The target is ribosome hibernation promoting factor from Ferrovibrio: MKILTSGQQLDLGDSLRAYVEEHLTAAVSKYMDNAIEANVVFRLDGSMYHCQCTVHIGAGISMQAAAEGNDIYVSFDQALDKLAKQVRRDKRKRRNHHQRPTETGDAA

The starting binder is a nanobody, numbered sequentially along its chain: QVQLQESGGGLVQAGGSLRLSCAASGSISSNDPMGWYRQAPGKQREFVAISRGDTEYYAGSVKGRFTISRDNAKNTVYLQMNSLEPEDTAVYYCNVFKKLKDYWGQGTQVTVSA

Predicted complex (target, then binder):
């Protein structure tokens, strides 16, 4: 999966980009075998950082989540948590359709 | 403005331990991320561990073996590296991320021999 991280009128540091890459890859690869690309976009909206995460899984299908925080890391962590919940729910729907029982997992 | 000084690197046998230290000068809040990144020859610099507020994150390859800790009174971050393996050989860089800017130390060499 290719990860593109950008700021809208924000210069992002290499440390944040590496953090995003590590955590987004870990969260998505656990549940999605067919993820192609992810886009993470930061902006400063007044005094709050906004982070939008989008994952493209092929066939014109994507998942996205967004969050805000007073800290740019908080905005990403919160957006990633929401995205991971969507990914788990989508996998559960597909697994129920494919006749596999839900085995276990971290239901966070 | 932040200036960083790493120490504690060196040569160690596989299975051994090292403790890295990084002292920061300047004004740093406990919510400013401080952490460790590493770069092996011919590879990209990679995330190792970060301390932010009361939260610690680790790369999967070091989880359970490395421990980050932080002394906010001394503006110092530590990396305790246990059960070292030859693949941990790299230059280890201290980082502070403050106001969307990276501050990097000069790096300290860690070499793990078989």
């Amino acid at each position: 999966m290719k990860i593109l991280t950008s700021g809208q009128q924000l210069d992002l540091g290499d440390s944040l980009r590496a953090y995003v890459e590590e955590h987004l890859t870990a969260a998505v690869s656990k549940y999605m075998d067919n993820a192609i690309e992810a886009n993470v976009v930061f902006r400063l909206d007044g005094s709050m950082y906004h982070c939008q995460c989008t994952v493209h899984i092929g066939a014109g299908i994507s998942m996205q989540a967004a969050a805000e925080g007073n800290d740019i890391y908080v905005s990403f962590d919160q957006a990633l948590d929401k995205l991971a919940k969507q990914v788990r729910r989508d996998k559960r729907k597909r697994r129920n359709h494919h006749q596999r029982p839900t085995e276990t997992g971290d239901a966070a | 403005q932040v200036q960083l000084q790493e120490s504690g690197g060196g040569l160690v046998q596989a299975g051994g331990s090292l403790r890295l230290s990084c002292a920061a000068s300047g004004s740093i809040s406990s919510n400013d991320p401080m952490g460790w990144y590493r770069q092996a020859p011919g590879k990209q610099r990679e995330f190792v561990a970060i301390s932010r507020g009361d939260t610690e994150y680790y790369a999967g390859s070091v989880k359970g073996r490395f421990t980050i800790s932080r002394d906010n009174a001394k503006n110092t971050v530590y990396l305790q590296m246990n059960s070292l393996e030859p693949e941990d050989t790299a230059v280890y860089y201290c980082n502070v991320f403050k106001k969307l800017k990276d501050y990097w130390g000069q790096g300290t060499q860690v070499t793990v021999s078989a």

The site on the target is mostly helical, with Asp14, Ser15, Ala18, Tyr19, Glu21, Glu22 and His23 in one stretch and Ile72, Tyr73, Val74 and Asp77 in another. Loop residues Leu10, Asp11, Gly13 and Asp71 and strand residue Tyr49 complete it. All structures and outcomes here are computational predictions about the interface, not measurements.

Every substitution is in the binder. Each mutant is made from, and compared with, the best design so far, called the reference.

Problem: Say whether phenylalanine 97 to tryptophan raises predicted binding.

Solution: It doesn't; it lowers it. In the CDR3 loop, Phe97 rests against target Tyr73. Tryptophan keeps that contact and reaches target Ile72, while binder Tyr57 gains contact with target Asp77. The added contacts do not explain the decline, but the double ring may be too bulky here.

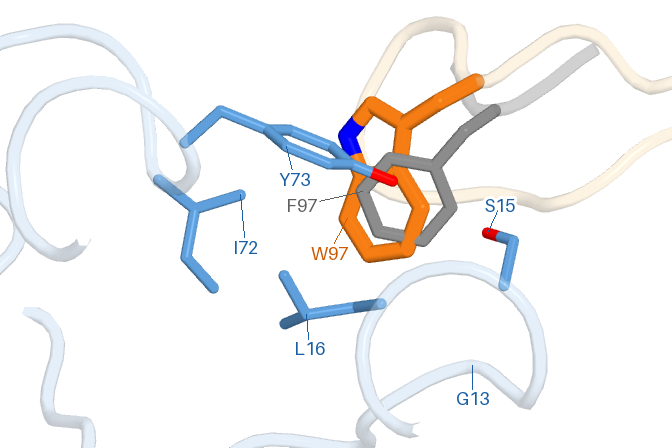
Phenylalanine 97 to tryptophan, with the old side chain gray, the new one orange, and target residues including Ile72 and Tyr73 blue. Each close-up shows one of several predicted models, with close polar atoms joined by dashes; the text goes by what most predictions agree on, which may be fewer bonds.

Problem: True or false: phenylalanine 97 to threonine strengthens modelled binding.

Solution: True, predicted binding improves. Thr97 trades packing against target Tyr73 for a hydrogen bond to target Ser15, which suggests that this position does not need an aromatic ring. The mutant becomes the reference.

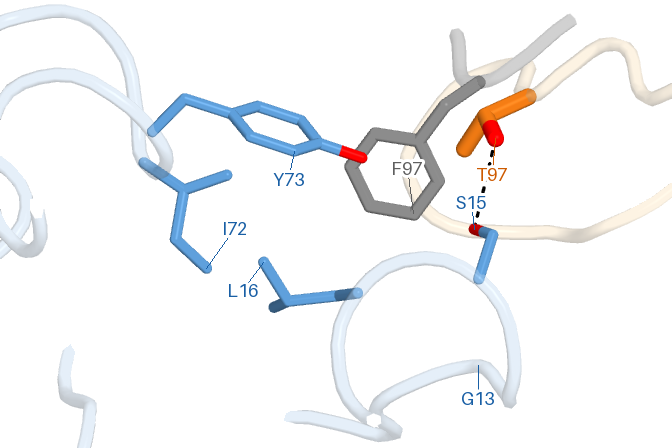
Phenylalanine 97 to threonine, with target Ser15, Ile72 and Tyr73.

Problem: Is it correct that the mutant combining glutamate 56 to isoleucine and threonine 97 to methionine outperforms the reference in predicted binding?

Solution: Correct; it does, and both substitutions are carried forward. Met97 gives up the hydrogen bond to target Ser15 and restores packing against target Tyr73, perhaps because a flexible, nonpolar chain settles easily against the ring. Position 56, in CDR2, has no stable target contact before or after, but the gain cannot be assigned to either substitution alone.

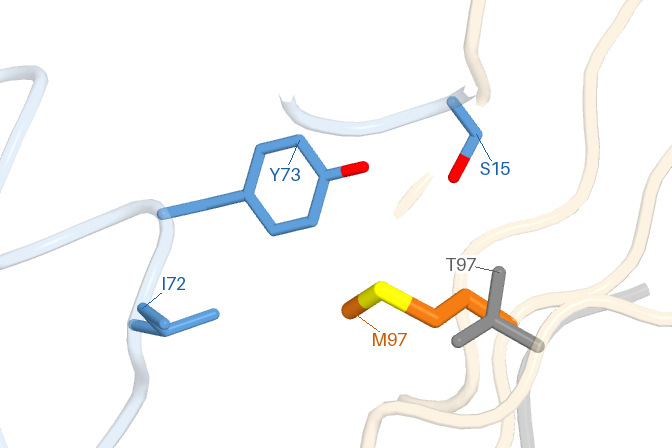
Threonine 97 to methionine, with target Ser15, Ile72 and Tyr73.

Problem: Would arginine 52 to isoleucine be a step backward for this binder?

Solution: Yes, predicted binding worsens. Arg52 in CDR2 lies against target Tyr73 and forms salt bridges with target Asp71 and Asp77. Isoleucine keeps only the packing, so the likely cost is the loss of a positive partner for this acidic patch.

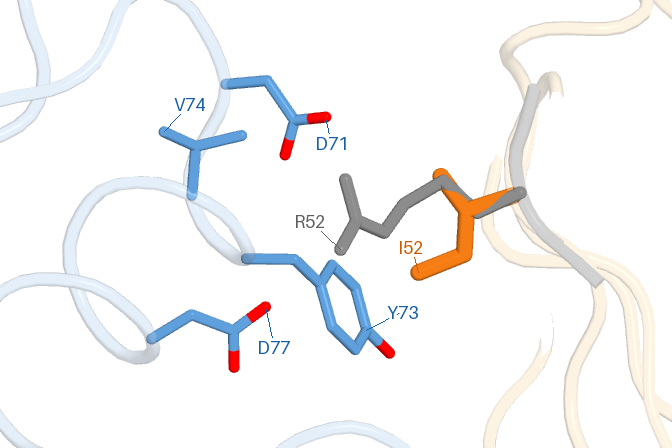
Arginine 52 to isoleucine, with target Asp71, Tyr73 and Asp77.

Problem: For aspartate 102 to tyrosine, indicate the direction of any change in computed binding.

Solution: Steeply downward. Asp102 in CDR3 sits against target Gly13 and Ser15, hydrogen bonding to the backbone of Asp14 and Ser15 and to the Ser15 side chain. A small carboxylate suits the exposed backbone amides at the start of a helix, and a large neutral ring probably cannot replace it. The mutant cannot be placed reliably on the target, so its contacts are unknown.

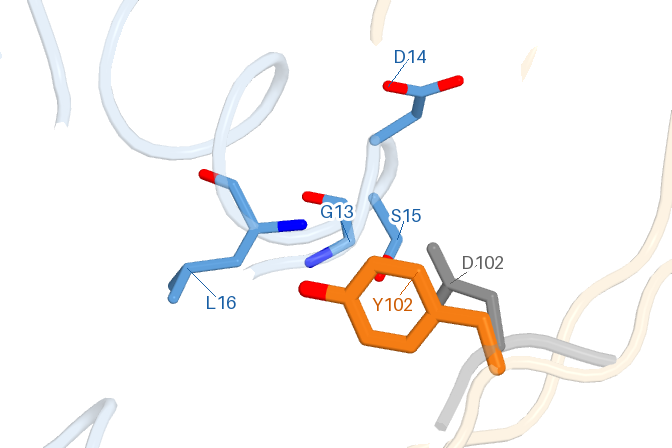
Aspartate 102 to tyrosine, laid onto the reference's pose beside target Gly13, Asp14 and Ser15.

Problem: Say whether leucine 100 to aspartate raises predicted binding.

Solution: It doesn't; it lowers it. Leu100 in CDR3 makes a hydrophobic contact with target Ile72. Aspartate instead meets target Leu10 and Tyr49 and hydrogen bonds to the tyrosine. That bond apparently does not repay the lost packing and the cost of putting a charge beside nonpolar groups.

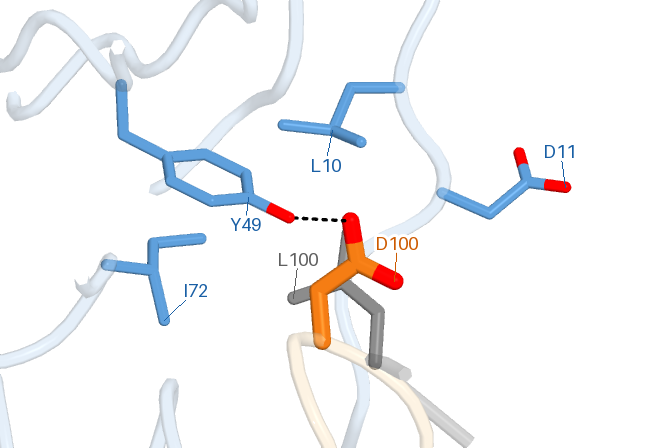
Leucine 100 to aspartate, with target Leu10, Tyr49 and Ile72.

Problem: True or false: aspartate 102 to glutamate strengthens modelled binding.

Solution: False; predicted binding gets much weaker. Glutamate keeps the charge but is one methylene longer, which may suit the close hydrogen bonding at target Asp14 and Ser15 less well. This is tentative, since the mutant yields no dependable bound structure.

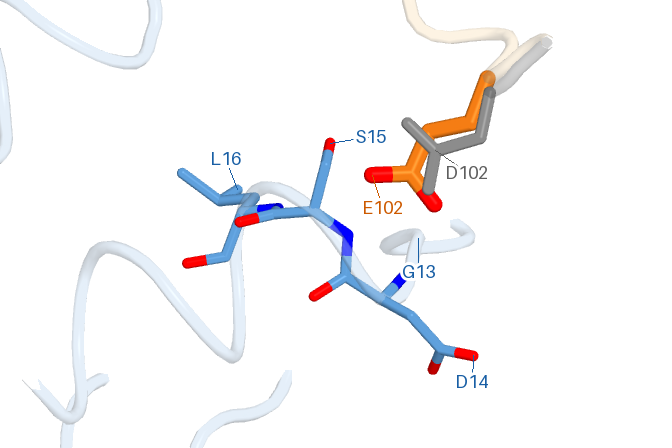
Aspartate 102 to glutamate, laid onto the reference's pose beside target Gly13, Asp14 and Ser15.

Problem: Is it correct that the methionine 97 to tryptophan mutant outperforms the reference in predicted binding?

Solution: Incorrect; it underperforms by a wide margin. Trp97 keeps contact with target Tyr73 and spreads onto Gly13 and Ile72, while binder Leu100 shifts from target Ile72 to Leu10. The large ring seems to crowd its neighbour out of place.

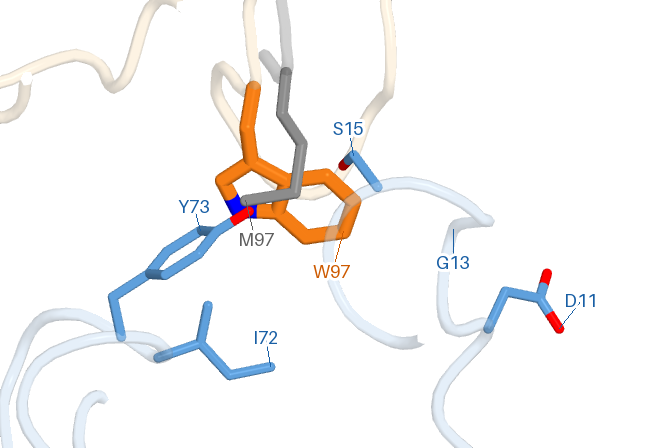
Methionine 97 to tryptophan, with target Gly13, Ile72 and Tyr73.

Problem: Would arginine 52 to histidine, together with asparagine 95 to tyrosine, be a step backward?

Solution: Yes, predicted binding worsens greatly. Histidine is shorter than arginine and mostly neutral, so it is unlikely to keep the salt bridges to target Asp71 and Asp77. Tyrosine adds bulk in CDR3, where Asn95 only grazes target Ser15. The mutant's position on the target is uncertain, and either substitution could be responsible.

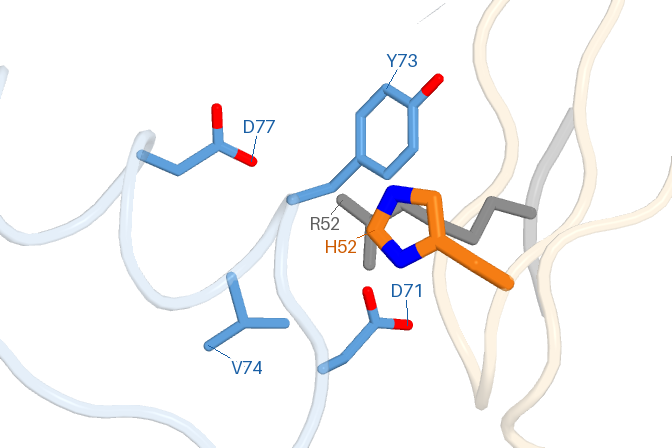
Arginine 52 to histidine, with target Asp71, Tyr73 and Asp77.

Problem: For arginine 52 to leucine, indicate the direction of any change in computed binding.

Solution: Downward: it deteriorates. Like isoleucine, leucine stays against target Tyr73 but cannot pair with Asp71 or Asp77. Binder Asp102 also loses its contact with target Gly13. A differently shaped hydrophobic residue faring similarly strengthens the case that arginine's charge matters.

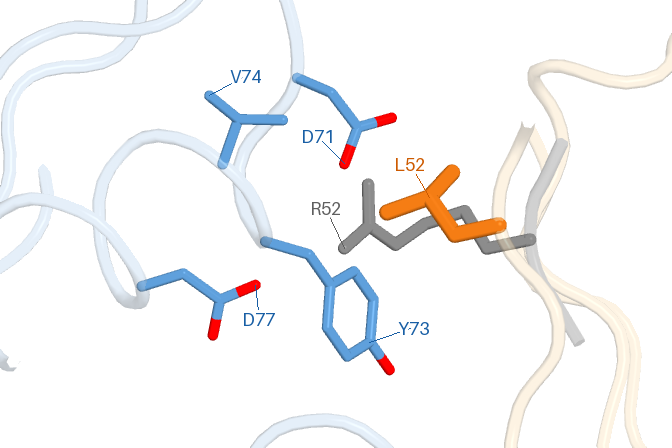
Arginine 52 to leucine, with target Asp71, Tyr73 and Asp77.

Problem: Say whether tyrosine 57 to phenylalanine, combined with alanine 59 to aspartate, raises predicted binding.

Solution: It doesn't; it lowers it sharply. In CDR2, Tyr57 touches target Tyr19 and Asp77 and hydrogen bonds to the latter, whereas Phe57 lies against target His23. Ala59 rests on target Glu22, so Asp59 brings like charges together. In the binder's framework, Gly60 loses its backbone hydrogen bond to that glutamate, and Phe47 loses contact with target His23. Repulsion is a plausible cause, though the substitutions are not tested separately.

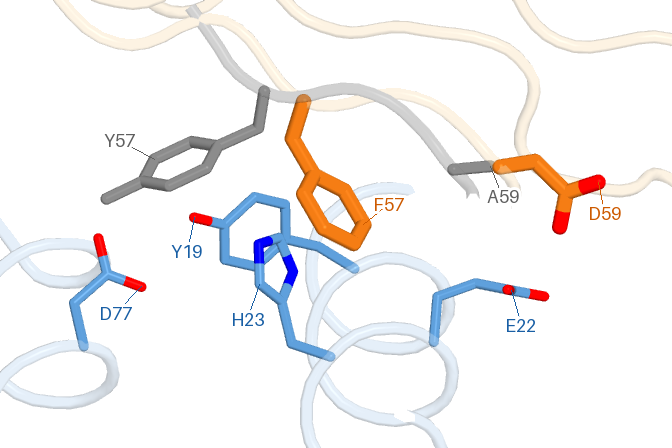
Tyrosine 57 to phenylalanine and alanine 59 to aspartate, with target Tyr19, Glu22, His23 and Asp77.

Problem: True or false: isoleucine 50 to aspartate, with tyrosine 58 to alanine, strengthens modelled binding.

Solution: False; predicted binding gets far weaker. Ile50 in CDR2 nestles against target Tyr19 and Tyr73, while aspartate merely brushes Tyr19. Ala58 lacks the faint contact of Tyr58 with target His23. Binder Tyr57 also gives up target Tyr19 and its hydrogen bond to Asp77, bonding to Glu22 instead, and binder Phe47 parts from target His23. A charge probably suits this aromatic surface poorly, but both substitutions may contribute.

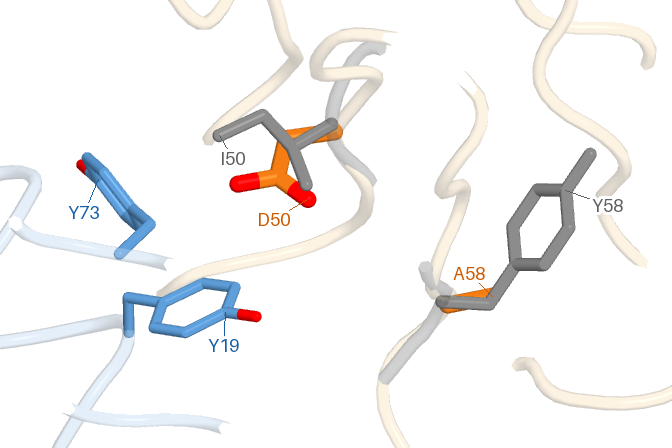
Isoleucine 50 to aspartate and tyrosine 58 to alanine, with target Tyr19 and Tyr73.

Problem: Is it correct that the tyrosine 57 to lysine mutant outperforms the reference in predicted binding?

Solution: Correct; it does so by a wide margin and becomes the reference. Lys57 keeps the packing against target Tyr19 but loses the contact and hydrogen bond with target Asp77, so that bond appears dispensable. The contacts do not explain the gain. A positive charge may suit a surface bearing Glu22 and Asp77, although the lysine shows no salt bridge.

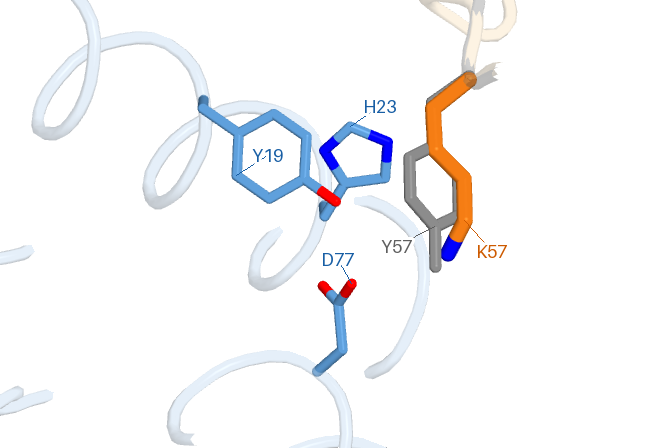
Tyrosine 57 to lysine, with target Tyr19, His23 and Asp77.

Problem: Would leucine 100 to proline be a step backward for this binder?

Solution: Yes, predicted binding worsens. Leucine reaches target Ile72, whereas proline makes no lasting contact with the target and may also constrain CDR3. As with aspartate at this position, losing the hydrophobic contact is a likely cost.

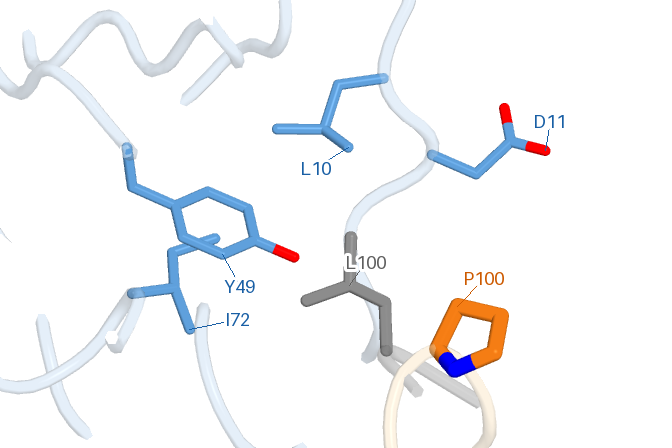
Leucine 100 to proline, with target Leu10, Tyr49 and Ile72.

Problem: For tyrosine 58 to lysine plus asparagine 95 to valine, indicate the direction of any change in computed binding.

Solution: Downward: it deteriorates. Before and after, position 58 only skims target His23 and position 95 only skims target Ser15. Binder Phe47 loses its contact with target Ala18, hinting at a small shift, but the contacts offer little explanation and single out neither substitution.

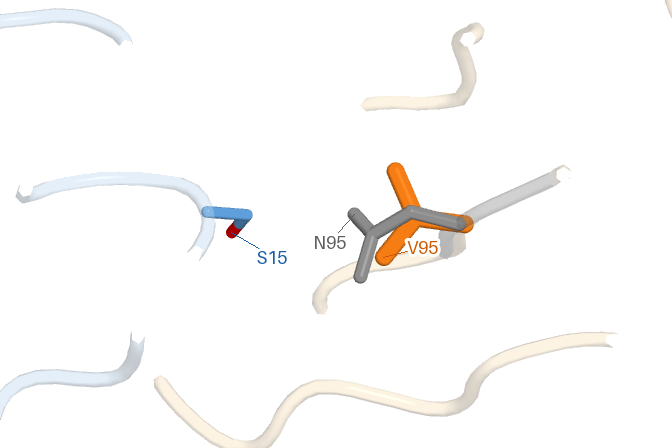
Asparagine 95 to valine, with target Ser15.

Problem: Say whether arginine 52 to isoleucine, combined with aspartate 102 to glutamine, raises predicted binding.

Solution: It doesn't; it lowers it greatly. Isoleucine cannot form salt bridges with target Asp71 and Asp77, and glutamine is a longer, neutral replacement for the carboxylate at target Asp14 and Ser15. No trustworthy bound arrangement emerges. Ile52 alone costs less in an earlier reference, which suggests that Gln102 adds to the damage.

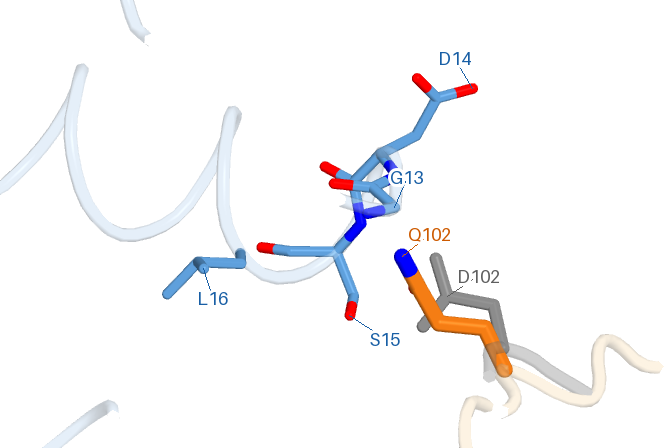
Aspartate 102 to glutamine, laid onto the reference's pose beside target Gly13, Asp14 and Ser15.

Problem: True or false: leucine 100 to serine, with aspartate 102 to glutamate, strengthens modelled binding.

Solution: False; predicted binding gets much weaker. Ser100 exchanges packing against target Ile72 for a hydrogen bond to target Tyr49. Glu102 preserves the hydrogen bonds to target Asp14 and Ser15 but brings its charge close to that of Asp14. Lost packing and repulsion may both contribute.

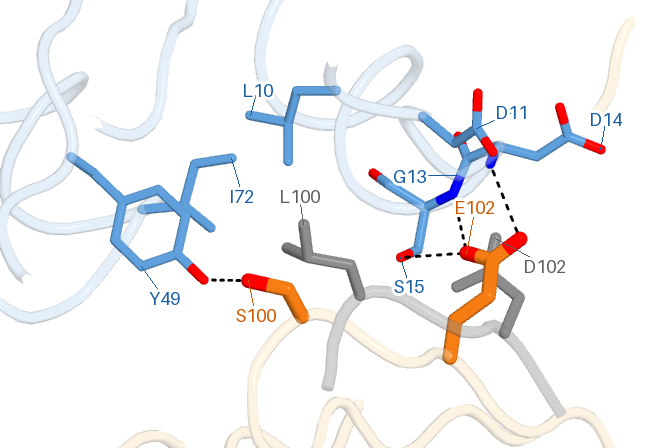
Leucine 100 to serine and aspartate 102 to glutamate, with target Asp14, Ser15, Tyr49 and Ile72.

Problem: Is it correct that aspartate 102 to glutamate alone, now in the design carrying Lys57, outperforms the reference in predicted binding?

Solution: Incorrect; it underperforms. Glu102 keeps aspartate's contacts, and binder Asn95 gains a hydrogen bond to target Ser15, but the longer side chain again approaches the negative charge of target Asp14, a likely penalty. The decline is milder than with Ser100 present, which supports a contribution from Leu100.

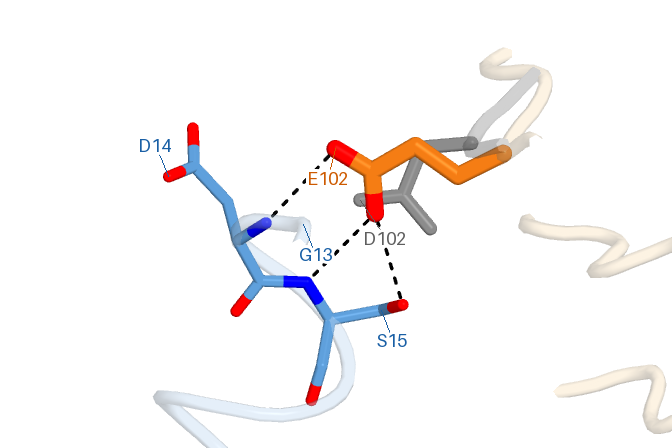
Aspartate 102 to glutamate, with target Gly13, Asp14 and Ser15.

The best design overall carries glutamate 56 to isoleucine, tyrosine 57 to lysine and phenylalanine 97 to methionine. It is predicted to bind far better than the starting nanobody, and its interface is modelled with confidence.

Its sequence is: QVQLQESGGGLVQAGGSLRLSCAASGSISSNDPMGWYRQAPGKQREFVAISRGDTIKYAGSVKGRFTISRDNAKNTVYLQMNSLEPEDTAVYYCNVMKKLKDYWGQGTQVTVSA

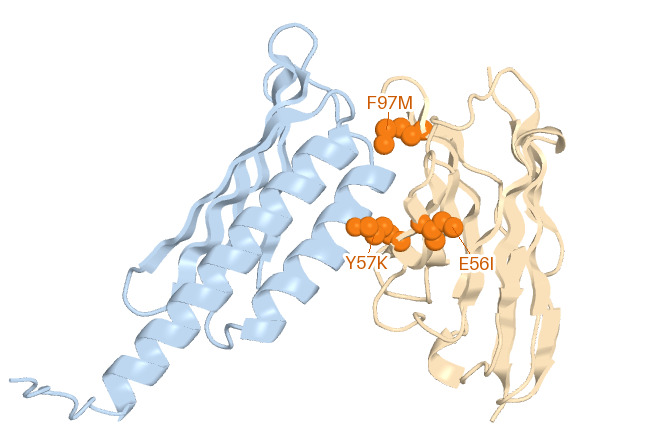
The whole final complex, with the target pale blue, the binder pale orange, and side chains that differ from the start as orange spheres.

The predictions favor a binder with well-placed charges around a patch of nonpolar packing. Position 102 does best as aspartate, short and able to hydrogen bond at target Asp14 and Ser15. Position 52 does best as arginine, pairing with target Asp71 and Asp77. At 57, lysine against target Tyr19 is strongly preferred to tyrosine.

For packing, the favored design sets Leu100 against target Ile72, Ile50 against target Tyr19 and Tyr73, and the flexible Met97 against target Tyr73, though methionine's advantage is seen only alongside Ile56. Binder Pro33, Tyr37, Phe47, Gly60 and Trp104 also line the interface, but alternatives there are untested.

The predictions argue against tryptophan at 97, uncharged residues at 52, anything longer than aspartate at 102, and polar residues or proline at 100. Less directly, paired substitutions warn against negative charge at 50 or at 59, beside target Glu22. Extra contacts alone are no assurance of better predicted binding to this target.